The starting design was an 89-residue minibinder against a TlpA family protein disulfide reductase from Thermoleophilia. All structures and binding effects described here were computed, not measured.

Target sequence: MQRSTFALILIAGSLALAACGDDPTLDQGARAQPAPAASAPGDERIDDPALRRLRQRGNRLLDGGAEAFEAELAGLRGTPIVVNQWASWCPPCRAEFPIFQRLAERYAGRVAFLGVDMQDDREAALAFMSELATPYPHYFDEDASISRLFGGGRVSPTTGFYDARGKLVFSHLGAYADDAQLEAEIRRYALR

Starting design: QDYKKYPYYQNLPKDPDALLERFIDFLEENYPKASPEVVEIARRALEEIKKTGSPKGFGKLSLALKKLGPDAVGYYLYAFQYLAPDLFQ

The binder met the target mainly through its third and fourth helices. On helix 3, Pro55 and Phe58 lay against the target's loop residue Trp89, with Pro55 also reaching Gln119. Binder Lys56, Lys60 and Lys66 formed salt bridges with target Glu142, Asp121 and Glu131, respectively, although Lys66 also sat near the like charge of target Arg94. Binder Leu63 rested on the target helix at Glu123 and Ala124.

On helix 4, Tyr76 hydrogen-bonded to the backbone of target Trp89, Leu77 touched target Pro91, and Leu87 met Trp89 while making a backbone hydrogen bond with target Ser156. The binder's loop residue Phe88 covered the target from Trp89 to Pro92. All edits below refer to binder residues.

## Candidate 1: Lys60→His

Lys60→His was predicted to diminish binding sharply. The lysine on helix 3 had lain against target Asp121 and paired with its charge, whereas the histidine variant could not be placed reliably on the target. Histidine is shorter and mostly neutral, so loss of the salt bridge was a likely cause.

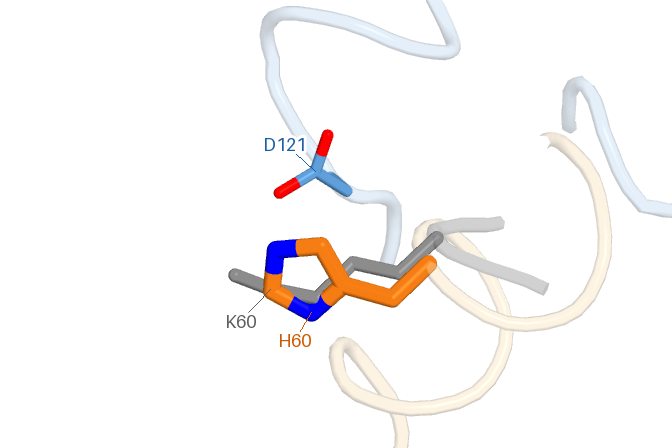
Lys60→His beside target Asp121, with the old side chain in gray, the new one in orange and the target in blue. Throughout, dashed lines are the polar contacts of just the one model drawn; some don't hold up in repeat predictions, and the text doesn't count them.

## Candidate 2: Leu63→Arg and Leu77→Phe

With Leu63→Arg and Leu77→Phe, the design was expected to be a much weaker binder. Leu63 had contacted target Glu123 and Ala124, and Leu77 had contacted target Pro91, but no dependable arrangement emerged for their replacements. Either the new charge or the bulkier ring could have been responsible.

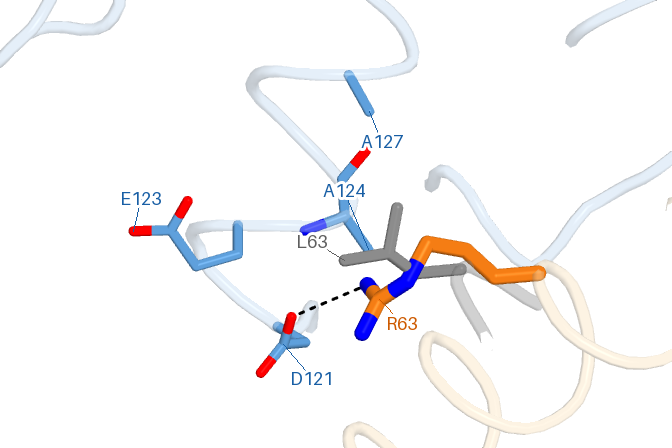
Leu63→Arg with target Asp121, Glu123, Ala124 and Ala127.

## Candidate 3: Leu63→Asn

Leu63→Asn alone was predicted to be very harmful. The leucine's fit against target Glu123 and Ala124 gave way to an uncertain complex. Asparagine is similar in size but polar, which suggested that this patch of the target helix favored a nonpolar partner.

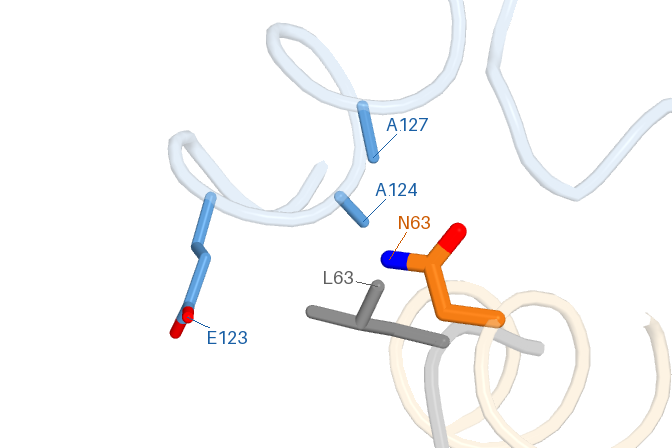
Leu63→Asn with target Glu123, Ala124 and Ala127.

## Candidate 4: Leu63→Asp

Leu63→Asp was predicted to diminish binding greatly, and the binder's position became unclear. Aspartate removed the nonpolar surface that had met target Ala124. Its negative charge may also have been repelled by nearby target Asp121 and Glu123.

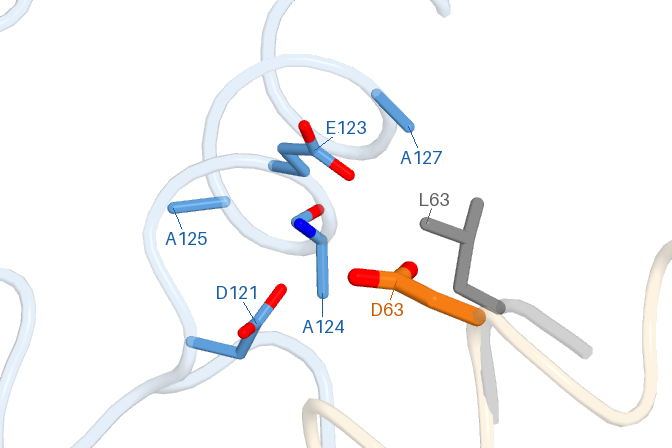
Leu63→Asp laid onto the earlier design's pose, near target Asp121, Glu123, Ala124 and Ala127.

## Candidate 5: Lys60→Asn

The Lys60→Asn variant was expected to be a far weaker binder. No trustworthy complex was obtained, and the short, neutral amide could not form a salt bridge with target Asp121. Together with the histidine result, this pointed to a need for reach and positive charge here.

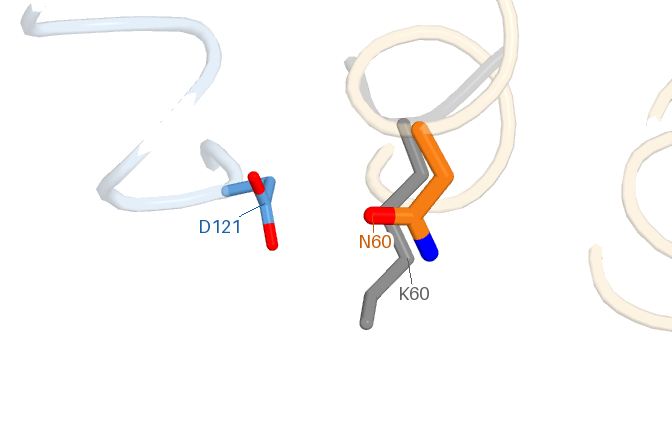
Lys60→Asn beside target Asp121.

## Candidate 6: Leu63→Arg and Phe88→Leu

Combining Leu63→Arg with Phe88→Leu was predicted to be highly harmful. The edits replaced both the leucine on the target helix and the aromatic ring spanning target Trp89 to Pro92, and the binding mode was left unresolved. Neither edit was tried alone, so their effects could not be separated.

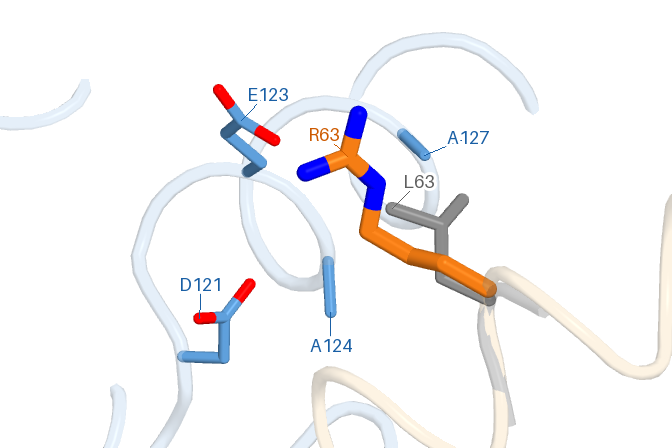
Leu63→Arg overlaid on the earlier design's pose, with target Asp121, Glu123, Ala124 and Ala127.

## Candidate 7: Phe58→Arg

Phe58→Arg was predicted to diminish binding severely. The phenylalanine had leaned on target Trp89, but with arginine the binder found no convincing placement. A flexible, charged side chain probably substituted poorly for the hydrophobic ring. The starting design remained the running best.

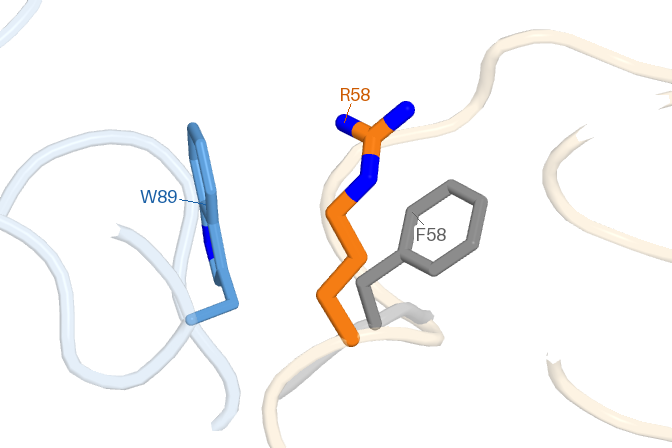
Phe58→Arg beside target Trp89.

## Candidate 8: Arg44→Lys

Arg44→Lys was predicted to boost binding, and this candidate became the running best. Neither side chain, on helix 2, made lasting contact with the target. The binder shifted, losing both the contact of its Phe58 with target Trp89 and the hydrogen bond from its Tyr76 to that residue's backbone. These changes did not explain the gain.

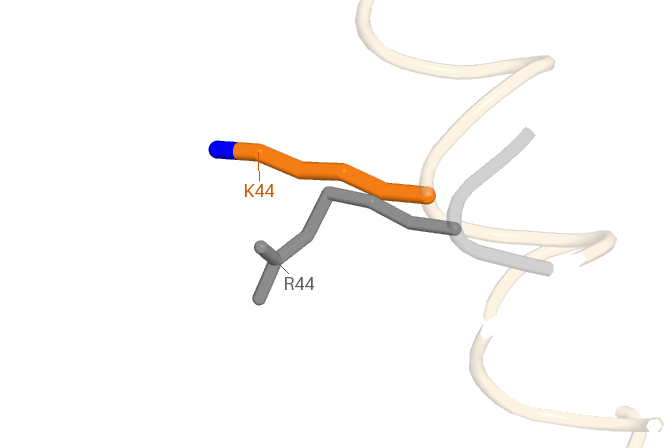
Arg44→Lys, with no target residue near enough to be drawn.

## Candidate 9: Lys60→His and Lys67→Tyr

Adding Lys60→His and Lys67→Tyr to the running best was predicted to be very harmful. Lys60 had rested against target Asp121, while Lys67 only grazed target Glu123; afterward, the complex could not be modelled with confidence. Given candidate 1, the histidine may have been enough to cause this, leaving the tyrosine's effect unknown.

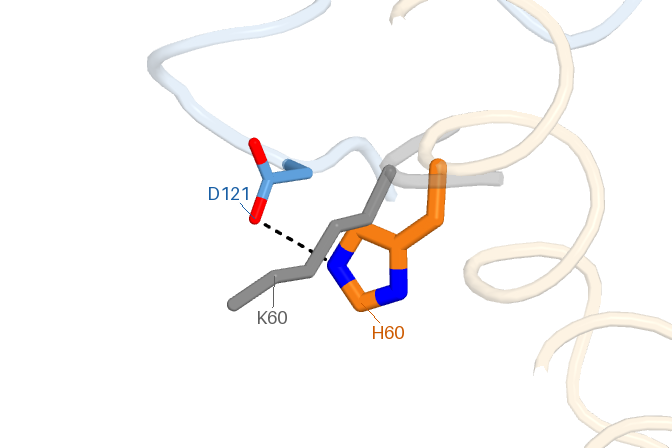
Lys60→His next to target Asp121.

## Candidate 10: Pro55→Lys

The design carrying Pro55→Lys was expected to be a weaker binder than the running best. Proline had fitted against target Trp89 and Gln119. Lysine kept the Trp89 contact and hydrogen-bonded to Gln119, while the binder moved and its Phe58 returned to Trp89. The contacts alone did not account for the decline, though proline's rigidity may have helped shape the start of helix 3.

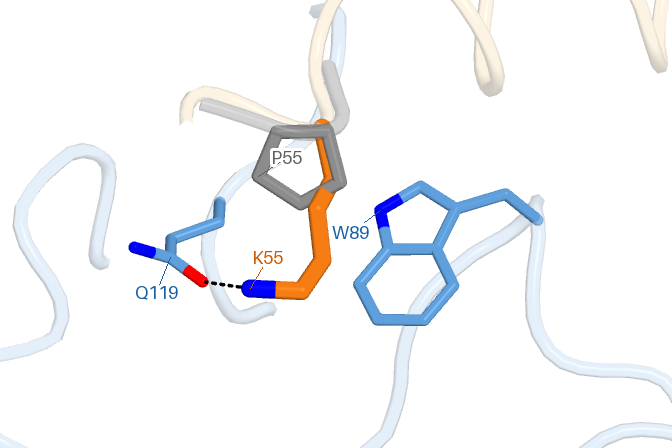
Pro55→Lys with target Trp89 and Gln119, the old binder laid onto the new pose.

## Candidate 11: Val73→Tyr

Val73→Tyr was predicted to be helpful and joined Lys44 in the running best. The valine on helix 4 had no persistent target contact, whereas the longer tyrosine just reached target Arg94. Binder Phe58 regained target Trp89 and binder Tyr76 recovered its hydrogen bond, while binder Gln81 lost its own bond to the Trp89 backbone and its contact with target Pro91. The benefit may have come from this rearrangement as much as from the light touch on Arg94.

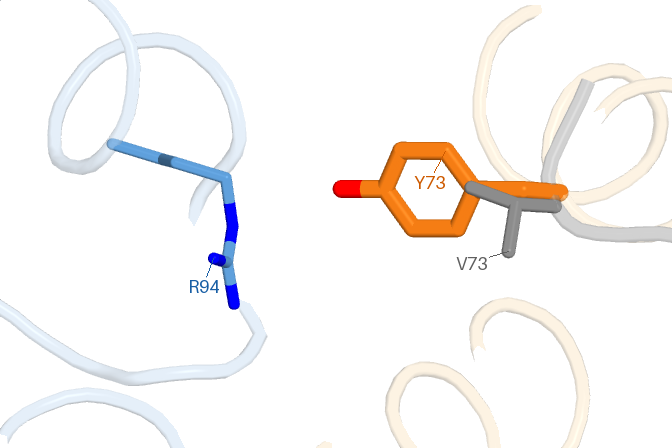
Val73→Tyr beside target Arg94.

## Candidate 12: Ser62→Tyr

Ser62→Tyr was predicted to diminish binding and was not kept. The serine on helix 3 had hydrogen-bonded to the backbone of target Ser88. Tyrosine instead pressed against target Ser88 and Arg94 and hydrogen-bonded to Arg94 and Glu131. The binder shifted, and its Gln81 regained its earlier contacts. The added interactions apparently did not make up for losing the backbone bond and accommodating a large ring.

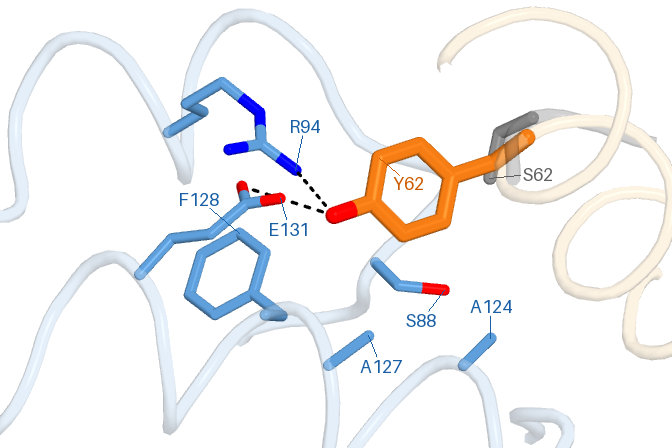
Ser62→Tyr with target residues including Ser88, Arg94 and Glu131, the old binder laid onto the new pose.

## Candidate 13: Tyr31→Asn

With Tyr31→Asn, the design was expected to be a much weaker binder. This loop position had no stable contact with the target before or after, so the interface offered no explanation. The tyrosine may have supported the binder's own fold.

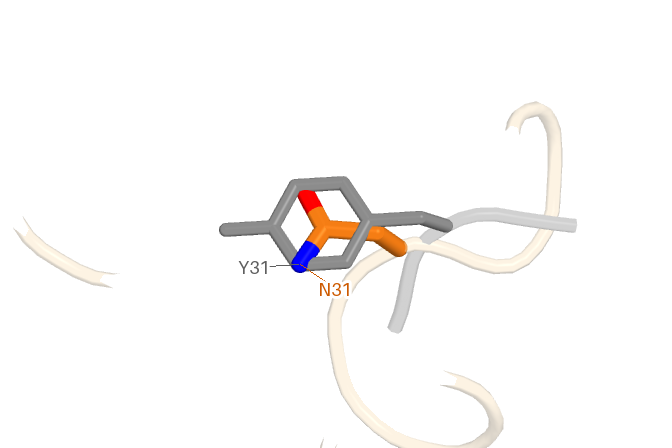
Tyr31→Asn, with no target residue close enough to show.

## Candidate 14: Gly59→His and Ser62→Thr

Together, Gly59→His and Ser62→Thr were predicted to be severely harmful, and no reliable complex resulted. Gly59 on helix 3 had lightly brushed target Ser88, Trp89, Asp120, Asp121 and Ala124, which suggested little room for a histidine. Threonine's extra methyl group could also have disturbed the hydrogen bond to the Ser88 backbone, and neither edit was isolated.

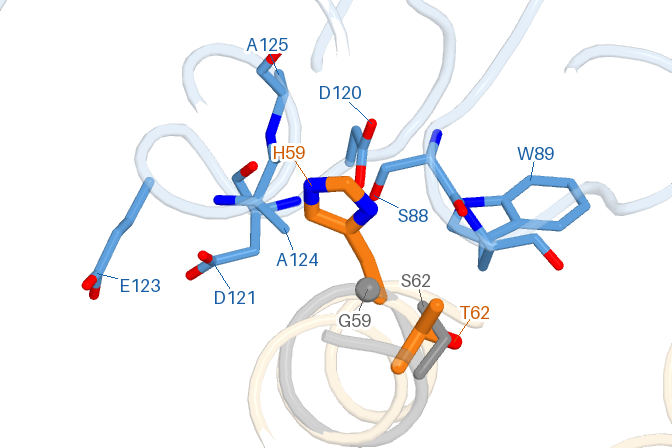
Gly59→His and Ser62→Thr laid onto the earlier design's pose, near target Ser88, Trp89, Asp120, Asp121 and Ala124.

## Candidate 15: Glu28→Lys and Leu77→Ser

The pair Glu28→Lys and Leu77→Ser was predicted to boost binding, and both were carried forward. Position 28 on helix 1 had no sustained target contact in either form. Ser77 still lay against target Pro91, and binder Phe80 gained a contact with target Cys90. A smaller residue at position 77 may have let helix 4 settle closer, but the charge reversal at position 28 could also have contributed.

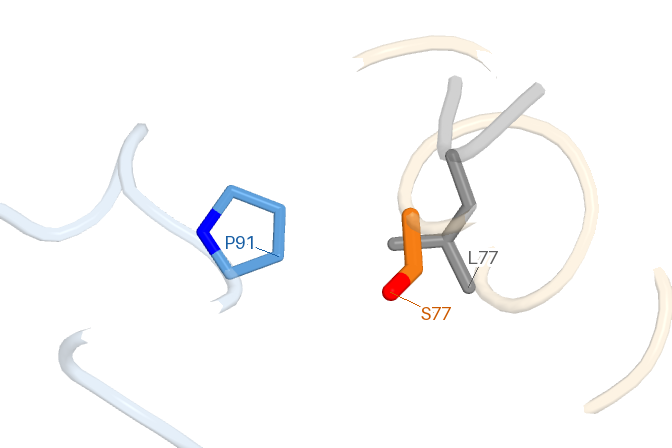
Leu77→Ser beside target Pro91.

## The final design and the target's preferences

Candidate 15 was the best overall and was expected to be a far stronger binder than the starting design. It carried Glu28→Lys, Arg44→Lys, Val73→Tyr and Leu77→Ser, and its interface was predicted with confidence.

Final design: QDYKKYPYYQNLPKDPDALLERFIDFLKENYPKASPEVVEIARKALEEIKKTGSPKGFGKLSLALKKLGPDAYGYYSYAFQYLAPDLFQ

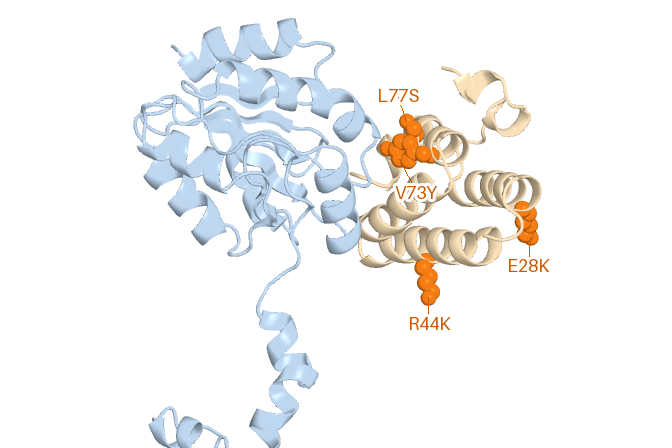
The whole final complex, with the target in pale blue, the binder in pale orange and side chains that differ from the start as orange spheres.

The predictions favored a largely aromatic surface around the target's Trp89 to Pro92 segment. Binder Pro55, Phe58, Tyr76, Phe80 and Phe88 all contacted Trp89, with Phe80 extending along the segment and the small Ser77 meeting Pro91. Binder hydroxyl groups supplied hydrogen bonds: Ser62 to the target's Ser88 backbone, Tyr76 to its Trp89 backbone and Tyr73 to its Arg94.

Along binder helix 3, the predictions favored a long, positive side chain at position 60 facing target Asp121, and nonpolar Leu63, now against target Ala124 and Ala127. Binder Lys56 lay against target Asp120 and Asp121, and binder Lys66 paired with target Glu131, although neither lysine was varied.

The predictions argued against shorter, neutral residues at binder position 60, polar or charged ones at 63, arginine at 58, lysine at 55, and added bulk at 62 and probably 59. They also favored Tyr31 and Lys44, showing that positions without steady target contact could still affect predicted binding.